Student: The target is a bacterial recombinase domain-containing protein.

Target sequence: MKLPYGYVLAGEEIIVHEGKADVVRSIFEYYLVGASLGKIVDMLFAKSIPSPTGNPKWTRAAVDKLLTNKKYIPIVGMKVYLDTQFEKGHRCNVDYDKAGHPRKSTRYQSSSIEME

Starting minibinder: SREIVRLQLRLYERREPEFARRASESQRKLLRMFFKMMADLIEEEVEGIESEEERRRRIEELAEKVVEEYAEELVEFMEENPERVEEFIARQ

In silico complex, binder last:
């Protein structure tokens, strides 16, 4: 069975890999301060953090899958996880609110938002 | 999984009776969604337990921990974010 990123098998027990858990926390934080999935991918690549499959660069889909995975609630906490789900729904909702004219999401992804 | 959700909701209602009484339909739906996510995690945690008696006991223990860990924080989150809760549930 495939373990989610951040979890490792220690003997027969599944435990949290501390360093990868910090990466998970960073991905959620980047998203909540307004970073796009693509920006998060670029930031992970710039930090030389390989994808769960060992590729040098994550895919946008892998980041998105991580952000929705409830197995990260114990790592990031309930508030961060729910905030992220709310923000993901809000970005999608804003993008489709107007027929024929997608709304800009700069209100929620301002370039002035600091990335860590 | 339905039984674990119901267990968590009963435990939640004992711990937060005032909020449970006044919660909006959207807030109740979010509670059920959250406890469904936790129930899925509990089911995965107990999957390897072969004794039905030990598994049931462990489920009850984990459900109590989930409620103890998250009930107050969940109430605070929903009360601090009423419009966001409504918007999120409307998309579901």
């Amino acid at each position: 069975m495939k373990l989610p990123y951040g979890y490792v098998l220690a003997g027969e027990e599944i435990i949290v890999h501390e360093g990868k858990a910090d990466v998970v926390r960073s991905i959620f934080e980047y998203y909540l301060v307004g970073a796009s999935l693509g920006k998060i991918v670029d930031m992970l690549f710039a930090k030389s953090i390989p994808s769960p499959t060992g590729n040098p660069k994550w895919t946008r889909a892998a980041v998105d899958k991580l952000l929705t995975n409830k197995k990260y609630i114990p790592i990031v906490g309930m508030k961060v996880y729910l905030d992220t789900q709310f923000e993901k729904g809000h970005r999608c909702n804003v993008d489709y609110d107007k027929a024929g004219h997608p709304r800009k999401s700069t209100r929620y992804q301002s370039s002035s938002i600091e990335m860590e | 999984s339905r039984e674990i959700v119901r267990l968590q909701l009963r435990l939640y209602e004992r711990r937060e009776p005032e909020f449970a009484r006044r919660a909006s339909e959207s807030q109740r739906k979010l509670l059920r969604m959250f406890f469904k996510m936790m129930a899925d995690l509990i089911e995965e945690e107990v999957e390897g337990i072969e004794s039905e008696e030990e598994r049931r006991r462990r489920i009850e223990e984990l459900a109590e921990k989930v409620v103890e860990e998250y009930a107050e924080e969940l109430v605070e989150f929903m009360e601090e974010n009423p419009e966001r809760v409504e918007e999120f549930i409307a998309r579901q």

All structures and binding effects here are computed predictions, with no experimental measurements behind them.

What happens with histidine in place of the binder's Phe34 and valine in place of Leu74?

Tutor: A large predicted loss, with no reliable binding pose. Both original side chains rest against target Met78, so the swaps probably weaken its hydrophobic surroundings. The starting design remains the running best.

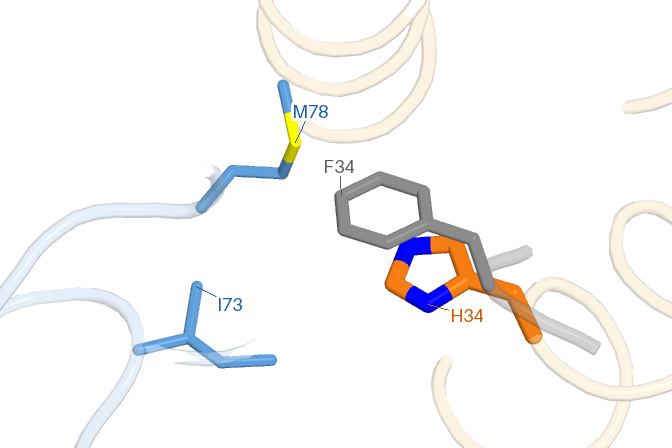
Histidine in place of Phe34, overlaid on the earlier pose near target Ile73 and Met78, with the old side chain gray, the new orange and target residues blue. Throughout, dashed lines are the polar contacts of just the one model drawn; the discussion ignores those that don't recur across predictions.

Student: And tyrosine in place of Phe34, with methionine in place of Arg91?

Tutor: Predicted affinity decreases sharply, and the pose becomes uncertain. Tyrosine brings a hydroxyl toward target Met78, while methionine cannot reproduce arginine's hydrogen bond to the backbone of target Gly89. Either could be responsible.

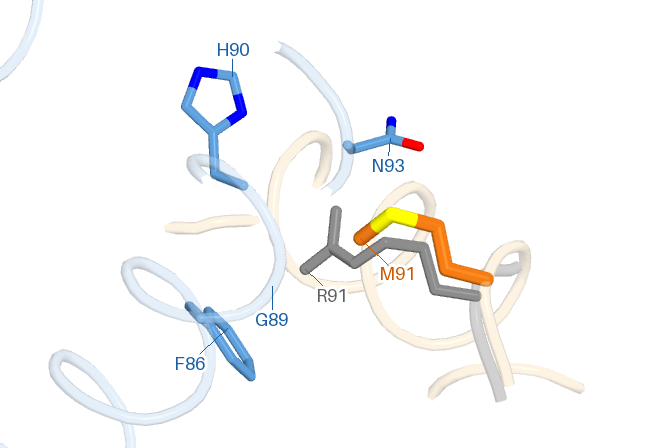
Methionine in place of Arg91, overlaid near target Gly89, His90 and Asn93.

Student: What about valine in place of Glu73 and lysine in place of Arg91?

Tutor: The modelled interface deteriorates greatly. Yet valine still touches target Met78, and lysine keeps the bond to target Gly89 while reaching Asn93. These contacts don't explain the loss.

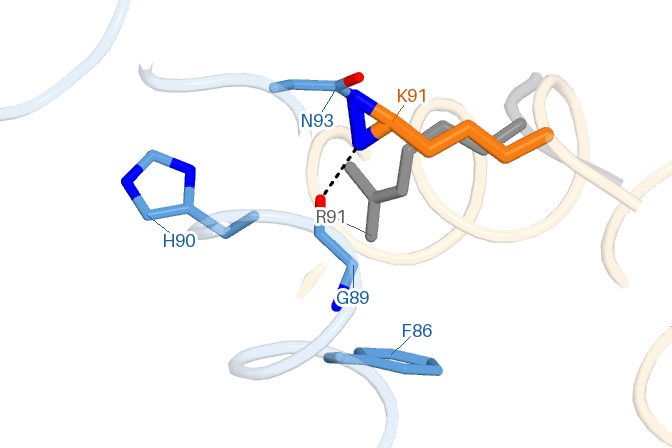
Lysine in place of Arg91, beside target Gly89 and Asn93.

Student: Isoleucine in place of Leu41, with tyrosine in place of Phe77?

Tutor: That step gives a predicted loss. Isoleucine preserves the contacts with target Lys70 and Lys71. Tyrosine hydrogen-bonds to target Asp83 but gives up target Phe86, as do binder Leu30 and Val85. Weaker packing around that ring may outweigh the new bond.

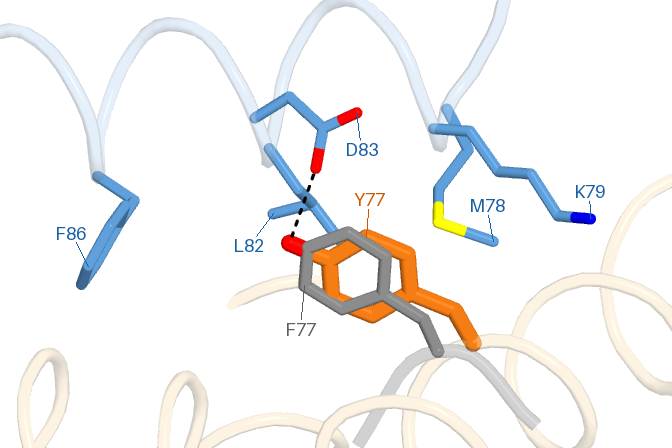
Tyrosine in place of Phe77, among target Lys79, Leu82, Asp83 and Phe86.

Student: How do arginine in place of Phe34 and lysine in place of Glu73 fare?

Tutor: Predicted affinity decreases steeply, leaving no dependable pose. Both original residues touch target Met78, and positive charges plausibly suit that nonpolar side chain poorly.

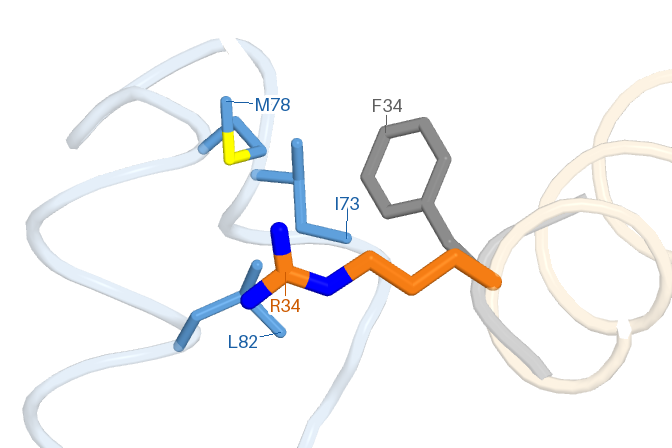
Arginine in place of Phe34, overlaid near target Ile73, Met78 and Leu82.

Student: Phenylalanine in place of Asp40, with serine in place of Tyr70?

Tutor: The predicted loss is large, and the binder's placement is unclear. One swap removes a salt bridge to target Lys70, the other a ring lying against target Met78. Their effects can't be separated.

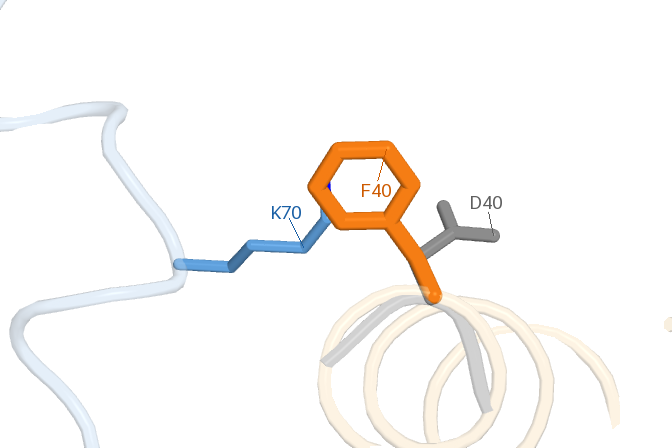
Phenylalanine in place of Asp40, overlaid beside target Lys70.

Student: What does tyrosine in place of Met33 do?

Tutor: The modelled interface improves. Methionine has no consistent target contact, whereas tyrosine lies against target Leu82, probably extending the buried hydrophobic surface. This becomes the running best, on which the next swap is made.

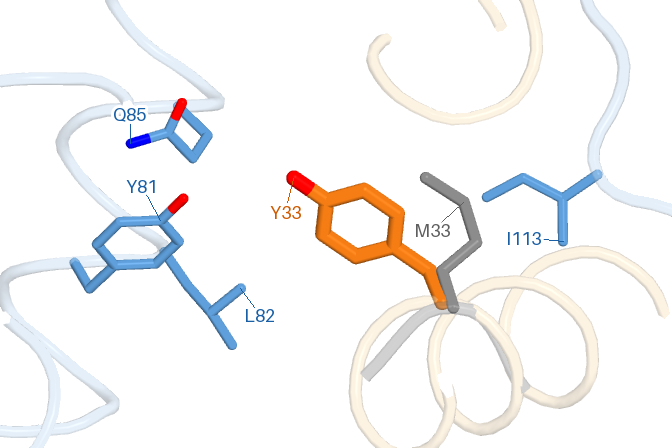
Tyrosine in place of Met33, with the old binder overlaid, near target Tyr81, Leu82 and Gln85.

Student: And leucine in place of Phe34?

Tutor: It brings a large predicted loss. Leucine keeps target Met78 and adds Leu82, and binder Arg91 gains a hydrogen bond to target Asn93. However, binder Met37 and Met38 both lose target Ile73. Hydrophobicity alone seems insufficient, and the ring may help seat its neighbors.

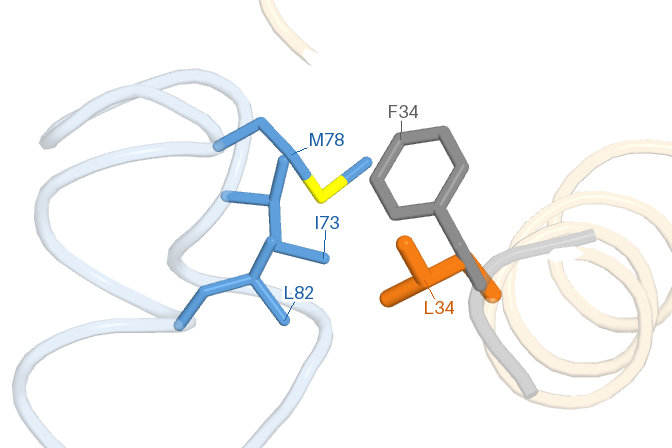
Leucine in place of Phe34, near target Ile73, Met78 and Leu82.

Student: What about lysine in place of Leu30 and tryptophan in place of Phe34?

Tutor: The modelled interface deteriorates severely, with no trustworthy pose. Lysine puts a charge where leucine meets target Phe86, and tryptophan may be too bulky beside target Met78. This step isolates neither.

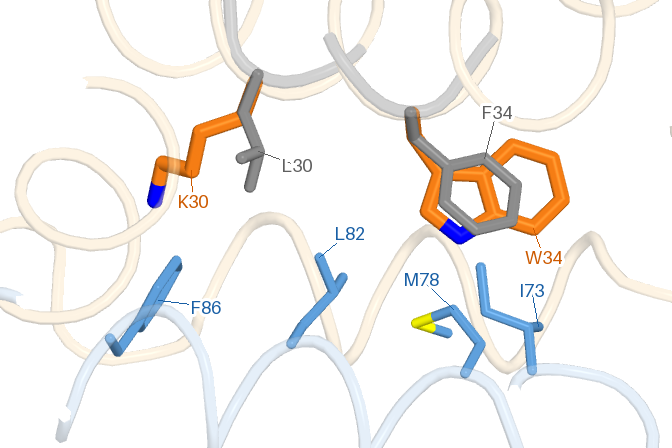
Lysine in place of Leu30 and tryptophan in place of Phe34, overlaid near target Met78 and Phe86.

Student: Arginine in place of Val85?

Tutor: Predicted affinity decreases greatly, and no clear pose emerges. Valine sits against target Phe86, where a long, charged side chain probably fits poorly.

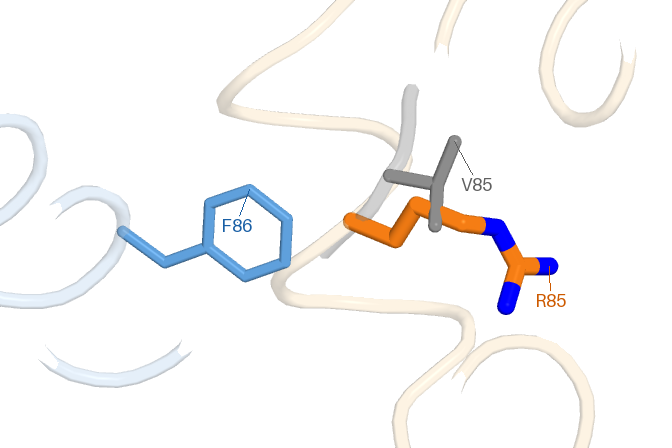
Arginine in place of Val85, beside target Phe86.

Student: How about lysine in place of Arg84?

Tutor: A large predicted loss follows. Lysine retains both the salt bridge to target Asp83 and the contact with target Phe86, but binder Val85 loses that ring. Arginine's longer reach and flat tip may matter beyond its charge.

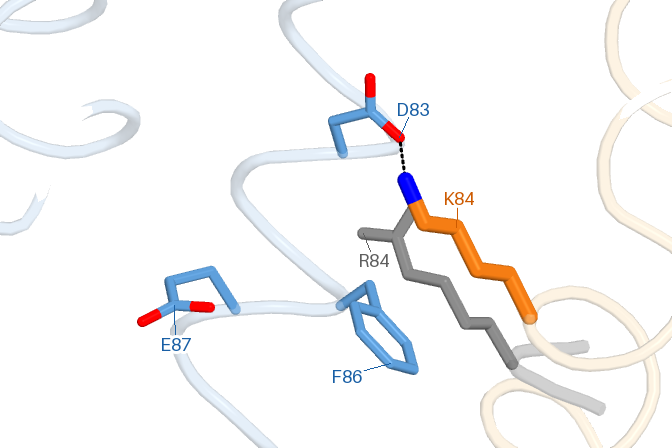
Lysine in place of Arg84, near target Asp83, Phe86 and Glu87.

Student: And leucine in place of Arg84?

Tutor: The modelled interface deteriorates sharply, leaving the pose unresolved. Leucine cannot form the salt bridge to target Asp83. Taken with the lysine result, this suggests the position needs both arginine's charge and its shape.

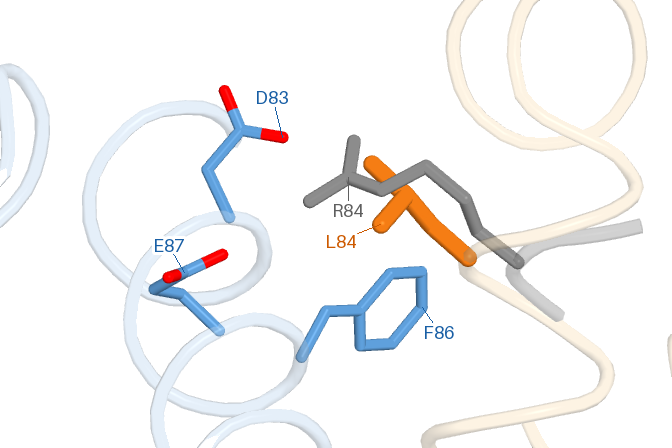
Leucine in place of Arg84, overlaid near target Asp83, Phe86 and Glu87.

Student: What comes of valine in place of Leu30?

Tutor: Predicted affinity decreases. Valine still touches target Phe86, and contacts with target Asp83 and His90 are even added elsewhere. The shorter side chain may fit less snugly, though the contacts don't establish that.

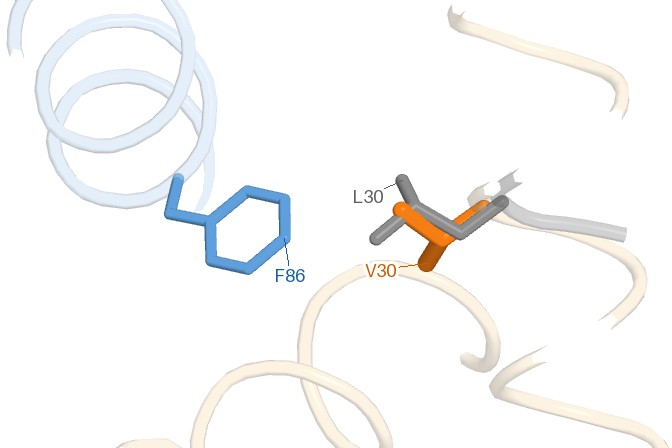
Valine in place of Leu30, beside target Phe86.

Student: Leucine in place of Arg91?

Tutor: This swap yields a predicted loss. Leucine stays against target Gly89 and Asn93 but cannot donate arginine's hydrogen bond to that glycine's backbone, which may account for the difference.

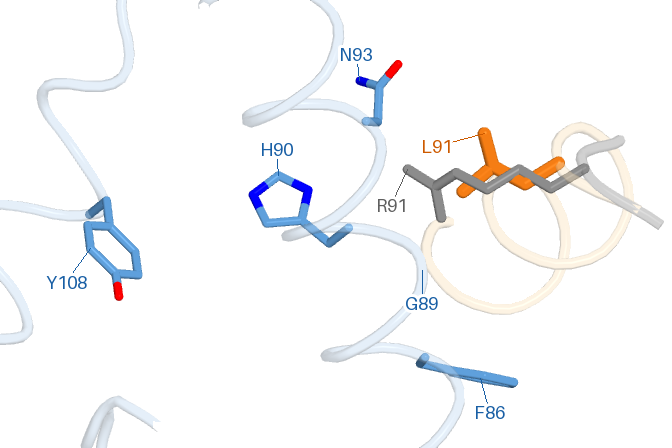
Leucine in place of Arg91, near target Gly89, His90 and Asn93.

Student: What about tryptophan in place of Tyr70 and asparagine in place of Leu74?

Tutor: There is a large predicted loss and no convincing pose. Both original residues help surround target Met78. Extra bulk, added polarity or both could disrupt that cluster.

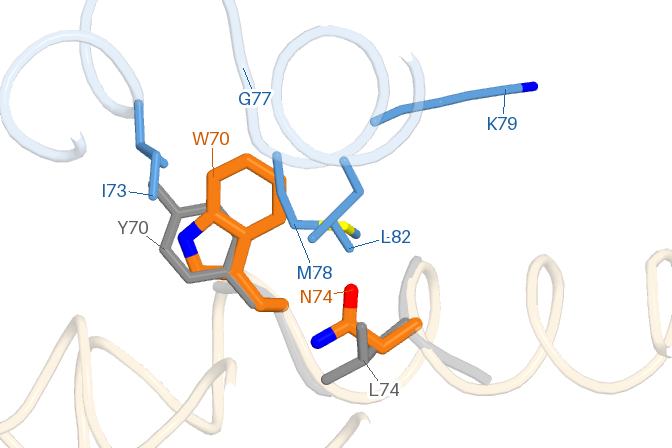
Tryptophan in place of Tyr70 and asparagine in place of Leu74, overlaid around target Met78.

Student: Methionine in place of Arg32, with leucine in place of Glu87?

Tutor: Predicted affinity is essentially unchanged, so neither swap is kept. Binder position 32 makes no lasting target contact either way. Leucine drops glutamate's hydrogen bond to target His90, suggesting that bond contributes little.

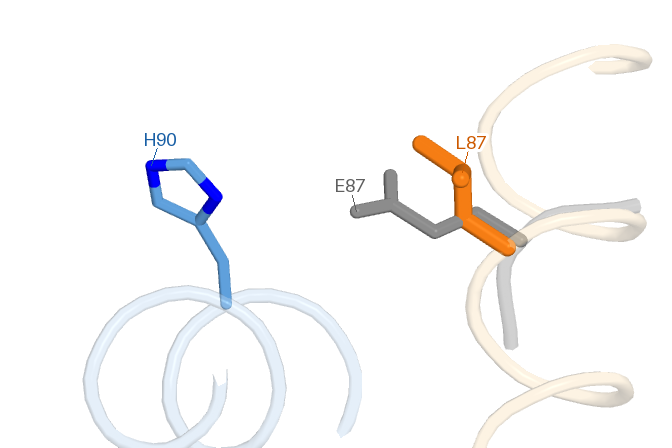
Leucine in place of binder Glu87, near target His90.

Student: And leucine in place of Met37, with aspartate in place of Glu44?

Tutor: A predicted gain, and both swaps join the running best. Leucine meets the same target residues as methionine, Lys70, Ile73 and Tyr81, while aspartate preserves the salt bridge to target Lys71. Less flexible side chains might cost less to hold still, but the contacts don't explain the gain, and neither swap can be credited alone.

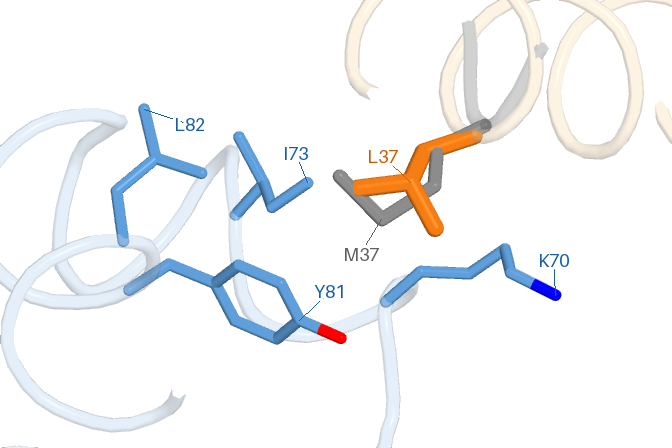
Leucine in place of Met37, among target Lys70, Ile73 and Tyr81.

Student: What does alanine in place of the binder's Glu86 do?

Tutor: The modelled interface holds about level, and the running best stands. Neither side chain consistently reaches the target. Binder Glu87 loses its bond to target His90, again at little apparent cost.

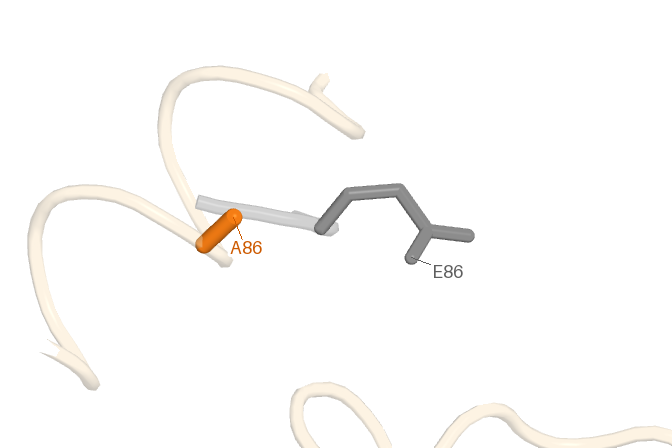
Alanine in place of binder Glu86, with no target residue near enough to draw.

Student: Which design is best overall?

Tutor: The one with tyrosine in place of Met33, leucine in place of Met37 and aspartate in place of Glu44. It shows a large predicted gain over the start, and its interface is modelled with confidence.

Final sequence: SREIVRLQLRLYERREPEFARRASESQRKLLRYFFKLMADLIEDEVEGIESEEERRRRIEELAEKVVEEYAEELVEFMEENPERVEEFIARQ

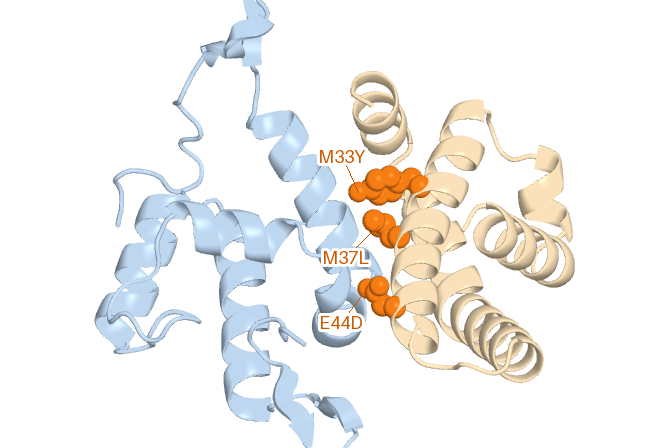
The final complex, with the target pale blue, the binder pale orange and the changed side chains as orange spheres.

Student: So what does this target want from a binder?

Tutor: The predictions favor closely fitted hydrophobic packing. Binder Phe34, Tyr70 and Leu74 gather around target Met78, while binder Leu30, Phe77, Val85 and Phe88 cover target Phe86. Tyrosine at binder position 33 adds contact with target Leu82, and binder Leu37 and Met38 meet target Ile73.

The favored design also matches charges: aspartates at binder positions 40 and 44 pair with target Lys70 and Lys71, and binder Arg84 pairs with target Asp83. Arginine is preferred to leucine at binder position 91, although its hydrogen bond to target Gly89 is absent from the final model. Binder positions 32, 86 and 87 appear tolerant.

The predictions argue against adding charge to the hydrophobic clusters, shortening binder Leu30, or replacing binder Phe34 or Arg84, even with chemically similar residues.